Antibody Fv design against a DUF503 domain-containing protein

The surface this antibody covers is mostly helical, with a stretch rich in lysine and arginine, an acidic stretch dotted with leucines, and some neighboring strands and loops. It belongs to a DUF503 domain-containing protein from Syntrophomonadaceae. All the complexes here are modeled, so structures and binding outcomes are predictions rather than measurements.

Target: MEVIIMYILYGSANIYLPYSSSLKDKRKIIQSIIARIRKRFNISIAEVEFNDLRQRGKLGFAAVAASYGEAELFLTSIKEVLDLHLDDIEITDFDYKILS

Starting Fv: VH: EVQLVQSGPEVKKPGASIKVSCRASGYTTTSYGTTWVRQAPGQGLEWMGWIQTGFDLQNSAQKFQGRVTMTTDTSTSTAYMEVRSLRSDDTAVYYCARLFYSREYKRYSLYWGQGTLVTVSS VL: DIVMTQSPLSLPVTLGQPASISCRSSRGFPDDDEEPLINWFQQRPGQSPRRLIHNASRKDSGVPDRFSGSGSRTDFTLKISRVEAEDVGVYYCMQKDDHIRTFGQGTKVEIK

Antibody residues are labeled heavy or light and numbered sequentially along each chain; unlabeled residues are the target's. Each mutant is built on and compared with the baseline, the best design so far.

1. The first swap is light aspartate 97 to threonine, at a CDR-L3 residue that forms a salt bridge with Arg36. Predicted binding is essentially unchanged, and the baseline stays. The threonine only grazes Leu84, but light Asp33 now pairs with Arg36, which may compensate.

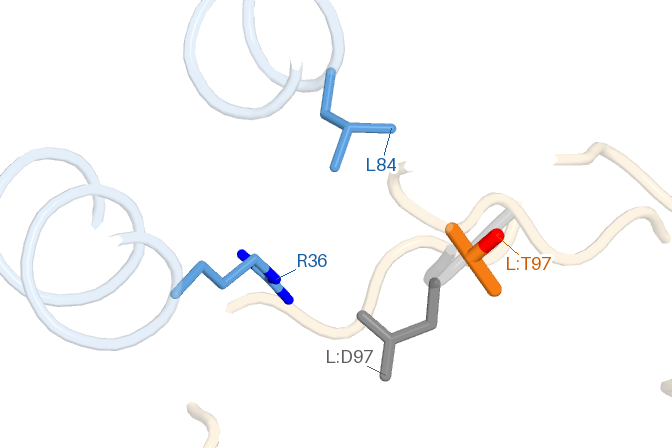
Light aspartate 97 to threonine near Arg36 and Leu84, with the old side chain gray, the new one orange and target residues blue. In every panel, a dashed line is a polar contact in that particular model; the description keeps to bonds found in a majority of the models.

2. Heavy phenylalanine 55 to isoleucine alters a CDR-H2 residue nestled against Lys79, Leu82, Ile91 and Phe94. Computed binding goes down. The isoleucine adds a backbone hydrogen bond with Lys79 but loses Leu82, so it probably fills this hydrophobic patch less well than the ring.

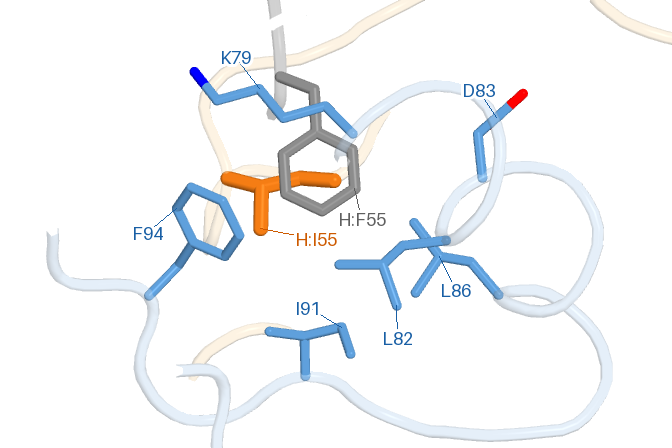
Heavy phenylalanine 55 to isoleucine, with Lys79, Leu82, Ile91 and Phe94.

3. This mutant combines heavy tyrosine 101 to leucine with light lysine 96 to aspartate. The CDR-H3 tyrosine has no consistent contact, while the CDR-L3 lysine hydrogen-bonds to the Leu84 backbone and pairs with Asp87. The predicted loss is large, and no reliable complex emerges. Putting a negative charge beside Asp87 is the likelier cause, though the swaps are not separated.

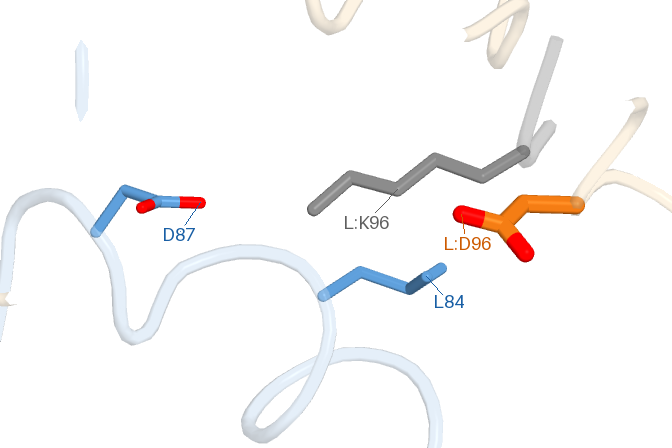
Light lysine 96 to aspartate, with Leu84 and Asp87.

4. Heavy tyrosine 101 to lysine comes with heavy arginine 107 to leucine, both in CDR-H3. Of the old residues, only the arginine has a steady contact, with Tyr19. Predicted binding is improved, and both swaps enter the baseline. The leucine lies against Pro18 and Tyr19, while the lysine finds no lasting partner. Nonpolar contact could help, as could positive charge near the acidic stretch.

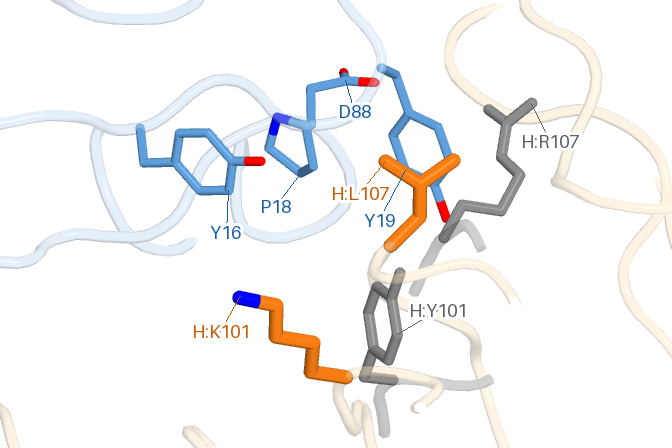
Heavy arginine 107 to leucine and tyrosine 101 to lysine, with Tyr16, Pro18, Tyr19 and Asp88.

5. Heavy phenylalanine 55 to isoleucine is now paired with heavy leucine 107 to aspartate. The phenylalanine touches Lys79, Leu82 and Ile91, and the leucine touches Pro18 and Tyr19. The calculation strongly disfavors the pair. The isoleucine contacts just Ile91 and Phe94, and the aspartate hardly reaches Pro18, so nonpolar contact seems to suffer at both sites.

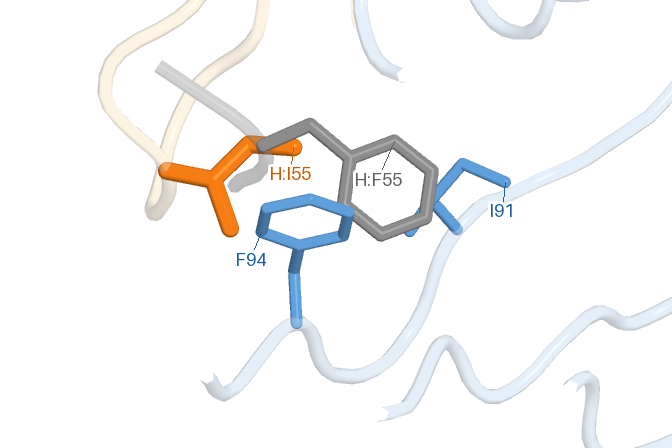
Heavy phenylalanine 55 to isoleucine near Ile91 and Phe94, with the old binder superimposed on the new pose.

6. Here heavy phenylalanine 55 to isoleucine is made alone on the current baseline, where the ring meets Lys79, Leu82 and Ile91. The predicted effect is negative. As in mutant 2, the isoleucine reaches Lys79, Ile91 and Phe94 but misses Leu82. The drop is smaller than in mutant 5, suggesting that heavy Asp107 carries its own cost.

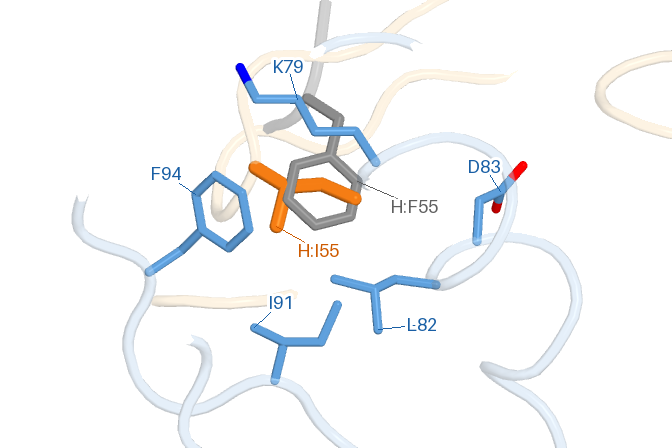
Heavy phenylalanine 55 to isoleucine, with Lys79, Leu82, Asp83, Ile91 and Phe94.

7. Next come light glutamate 35 to glutamine and light asparagine 55 to lysine. The CDR-L1 glutamate touches Lys28, makes backbone hydrogen bonds with Ser32 and Arg36, and sits near the like-charged Asp88, which the CDR-L2 asparagine hydrogen-bonds. Computed binding holds level, so neither is kept. The glutamine adds Ile29, and the lysine engages His85 and pairs with Asp88. Light Glu34 loses its salt bridge to Arg36, however, and the changes may cancel.

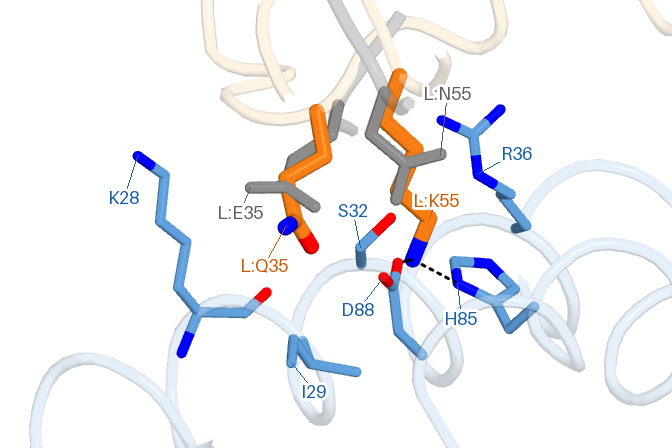
Light glutamate 35 to glutamine and asparagine 55 to lysine, with Lys28, Ile29, His85 and Asp88.

8. Heavy phenylalanine 55 to valine accompanies light leucine 37 to proline. The ring rests on Lys79, Leu82 and Ile91, and the CDR-L1 leucine on Arg36 and Leu84. Predicted binding is sharply reduced, with no trustworthy pose. Valine plausibly underfills the patch, and proline may distort its loop; either could be responsible.

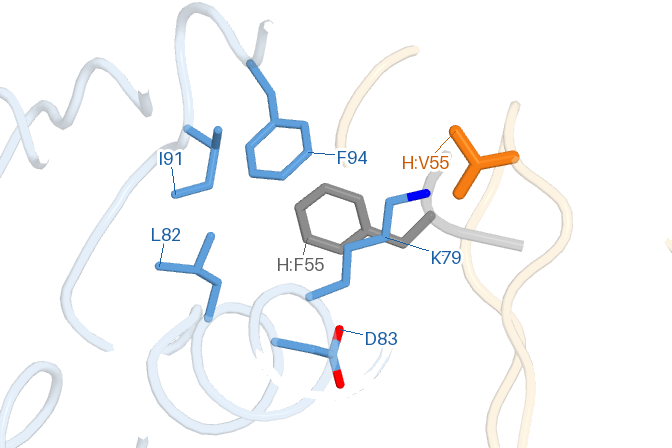
Heavy phenylalanine 55 to valine, overlaid on the earlier design's pose near Lys79, Leu82, Ile91 and Phe94.

9. Light lysine 96 to alanine and light histidine 99 to threonine both fall in CDR-L3. The lysine holds Asp87 and the Leu84 backbone, and the histidine leans on Glu80. The result is a predicted loss. The threonine still touches Glu80, whereas the alanine merely brushes Leu84, pointing to the missing lysine interactions as the probable cause.

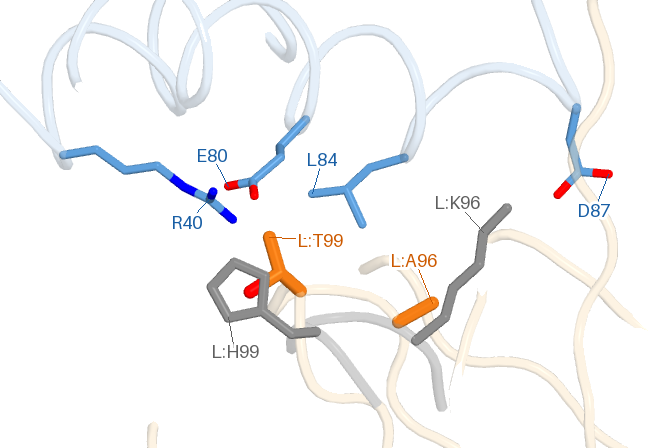
Light histidine 99 to threonine and lysine 96 to alanine, with Arg40, Glu80, Leu84 and Asp87.

10. Light arginine 58 to asparagine is combined with light lysine 96 to alanine. The CDR-L2 arginine pairs with Asp25 and touches Ile29, while the lysine bonds to Asp87 and Leu84. Computed binding goes down steeply, and the antibody cannot be placed with confidence. Since light Ala96 costs less in mutant 9, the arginine probably matters too.

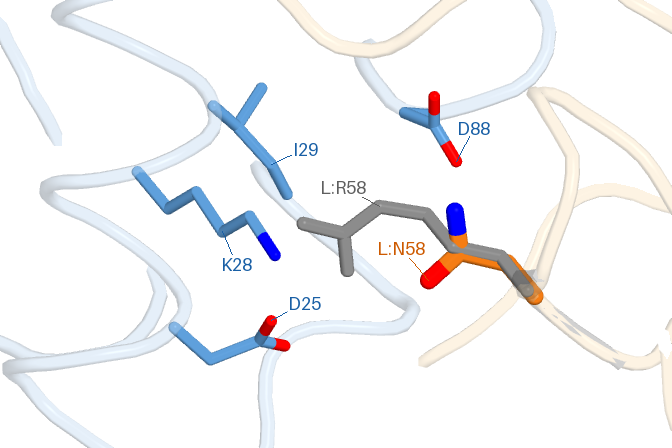
Light arginine 58 to asparagine, overlaid on the earlier design's pose near Asp25, Lys28, Ile29 and Asp88.

11. Light glutamate 34 to aspartate shortens a CDR-L1 side chain that forms salt bridges with Arg36 and Lys39. The calculation is indifferent, and the glutamate stays. The aspartate lies against Lys28 instead, and light Asp33 takes over Arg36. This acidic loop appears able to trade partners at little cost.

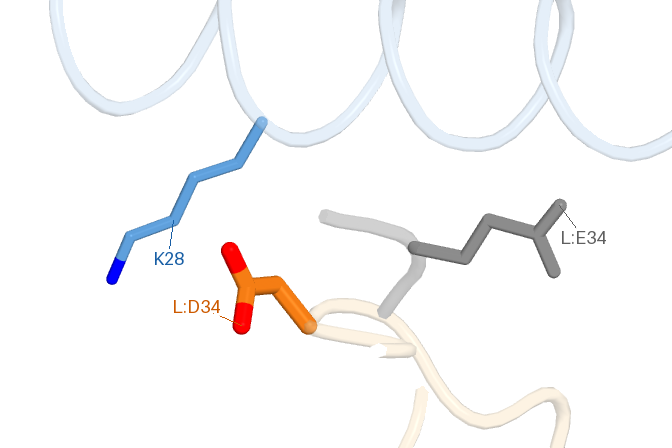
Light glutamate 34 to aspartate near Lys28, with the old binder superimposed on the new pose.

12. Light histidine 99 to lysine changes the residue resting against Glu80. This is a predicted gain, and it joins the baseline. The lysine forms a salt bridge with Glu80, and heavy Gln52 regains a hydrogen bond to Asp83. A full positive charge likely suits this acidic spot better than a mostly neutral histidine.

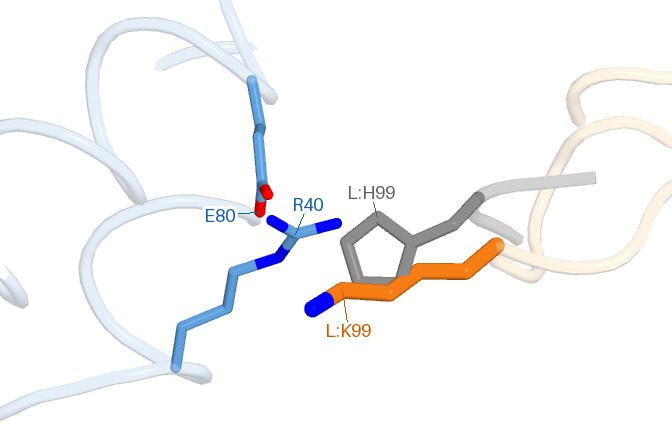
Light histidine 99 to lysine, with Arg40 and Glu80.

13. Heavy tyrosine 108 to aspartate replaces a CDR-H3 ring that touches Pro18 and Tyr19 and hydrogen-bonds to Glu90. Predicted binding is about the same, so the baseline stands. The aspartate retains only contact with Tyr19. The contacts do not explain this tolerance, but the ring seems dispensable.

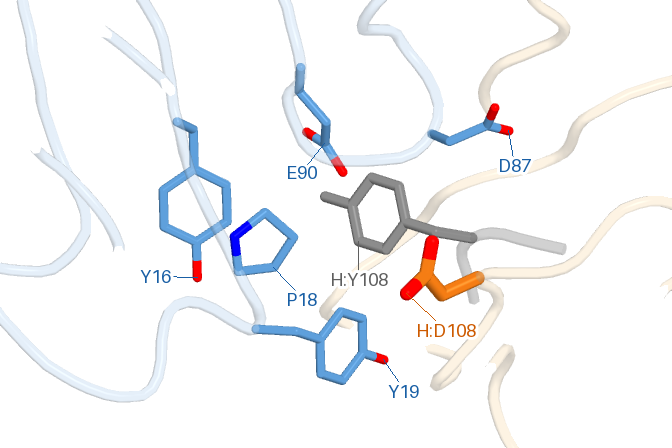
Heavy tyrosine 108 to aspartate, with Pro18, Tyr19, Asp87 and Glu90.

14. The swaps are heavy leucine 99 to phenylalanine and light aspartate 33 to glutamine. The CDR-H3 leucine contacts Leu86, and the CDR-L1 aspartate skims Gln31, Ser32 and Ala35. The predicted effect is neutral, and neither is adopted. The phenylalanine meets Asp87 instead of Leu86, and the glutamine stays peripheral, so the extra bulk apparently buys nothing.

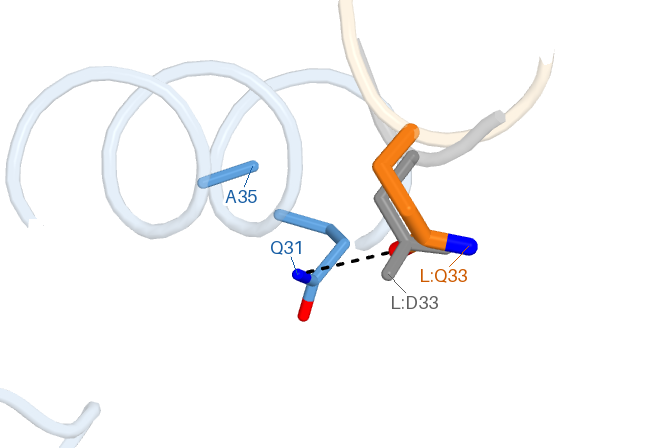
Light aspartate 33 to glutamine, with Gln31 and Ala35.

15. Light leucine 37 to tryptophan enlarges the side chain lying against Arg36 and Leu84. The swap is disfavored by the calculation. The tryptophan keeps those contacts and adds His85, but light Glu34 loses its packing against Ala35, Arg36 and Lys39. The big ring may be displacing the rest of its loop.

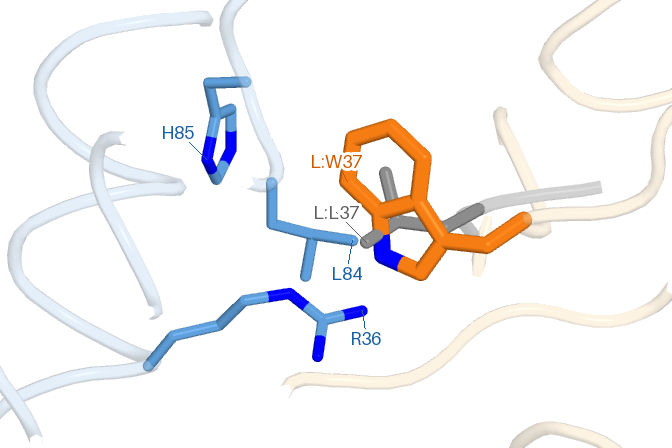
Light leucine 37 to tryptophan, with Arg36, Leu84 and His85.

16. Heavy lysine 101 to glutamate comes with light aspartate 33 to valine. Both old residues make only glancing contact, the lysine with Leu86, Ile89 and Glu90, the aspartate with Gln31, Ser32 and Ala35. Predicted binding is reduced. The valine settles against Gln31 and Ala35, while the glutamate lands near Glu90. Repulsion there is a reasonable explanation, though the valine may contribute.

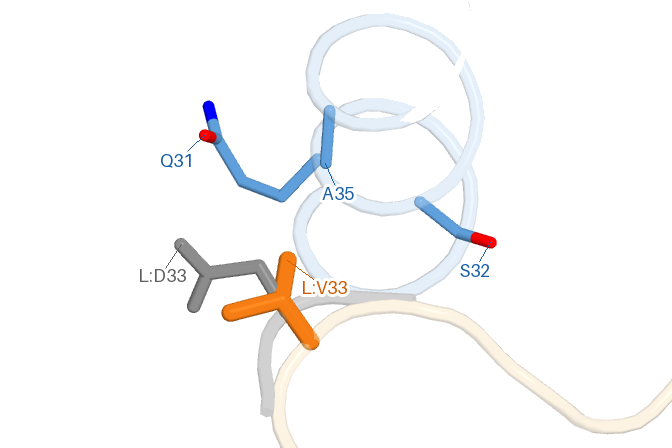
Light aspartate 33 to valine, with Gln31, Ser32 and Ala35.

17. Light glutamate 35 to leucine removes a charge that pairs with Lys28 but also lies near Asp88. Computed binding goes up, and the leucine is carried forward. It sits against Ile29 and Ser32 and preserves the backbone hydrogen bonds with Ser32 and Arg36. Glutamine brings no predicted gain in mutant 7, albeit with another swap, so hydrophobic character probably counts beyond relieving repulsion.

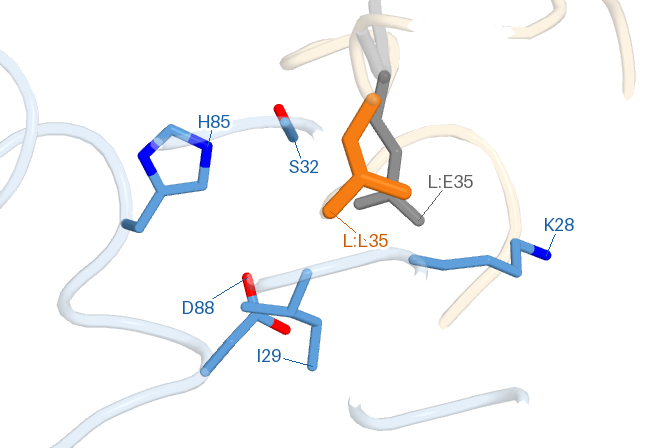
Light glutamate 35 to leucine, with Lys28, Ile29, Ser32 and Asp88.

18. Heavy leucine 107 to lysine is paired with heavy tyrosine 108 to leucine. Both old residues make backbone hydrogen bonds with Tyr19, and the ring also lies against Pro18 and Tyr19. The calculation favors the pair, and both are kept. The lysine maintains its backbone bond, the new leucine touches Tyr19 and Asp87, heavy Arg103 reaches Glu90, and light Arg58 regains Asp25. Better loop seating or added positive charge may explain it, but neither swap can take sole credit.

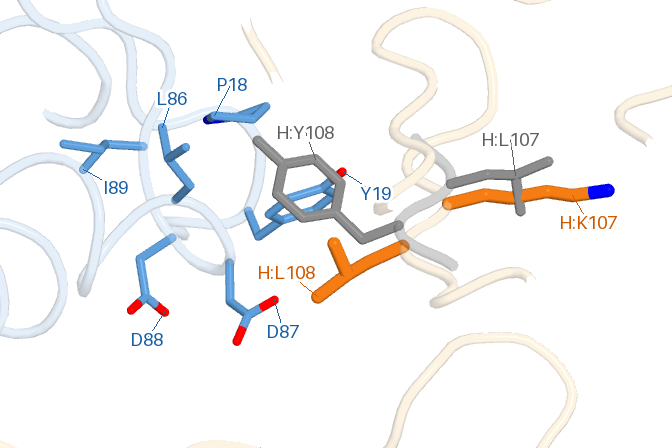
Heavy tyrosine 108 to leucine and leucine 107 to lysine, with Pro18, Tyr19, Leu86 and Asp87.

Mutant 18 is the best design overall, with a confidently modeled interface and a large predicted gain over the start. It differs from the start by heavy Lys101, Lys107 and Leu108 and light Leu35 and Lys99.

Final Fv: VH: EVQLVQSGPEVKKPGASIKVSCRASGYTTTSYGTTWVRQAPGQGLEWMGWIQTGFDLQNSAQKFQGRVTMTTDTSTSTAYMEVRSLRSDDTAVYYCARLFKSREYKKLSLYWGQGTLVTVSS VL: DIVMTQSPLSLPVTLGQPASISCRSSRGFPDDDELPLINWFQQRPGQSPRRLIHNASRKDSGVPDRFSGSGSRTDFTLKISRVEAEDVGVYYCMQKDDKIRTFGQGTKVEIK

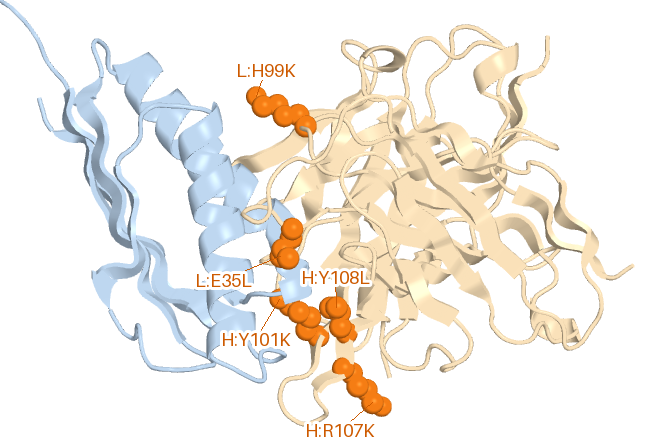
The final complex, with the target pale blue, the binder pale orange and side chains that differ from the start as orange spheres.

So what does this target want? The predictions favor positive charge facing its acidic residues: light Lys96 and framework light Arg51 at Asp87, light Arg58 at Asp25, and heavy Arg103 at Glu90. Heavy Lys101 ends up hydrogen-bonding to the backbone of Leu86 and Ile89. Lysine is also favored at light 99, although its salt bridge to Glu80 is not evident in the final model.

They also favor well-sized hydrophobic side chains: phenylalanine at heavy 55 against Leu82, Ile91 and Phe94, leucine at light 37 against Leu84, and leucine at light 35 against Ile29. The acidic residues at light 33, 34 and 97 appear to share the work around Arg36 and Lys39, and heavy 108 accepts varied side chains.

The calculations argue against shrinking heavy Phe55 or putting tryptophan at light 37. On evidence from paired swaps, they also discourage replacing light Lys96 or Arg58, proline at light 37, and acids at heavy 101 or 107.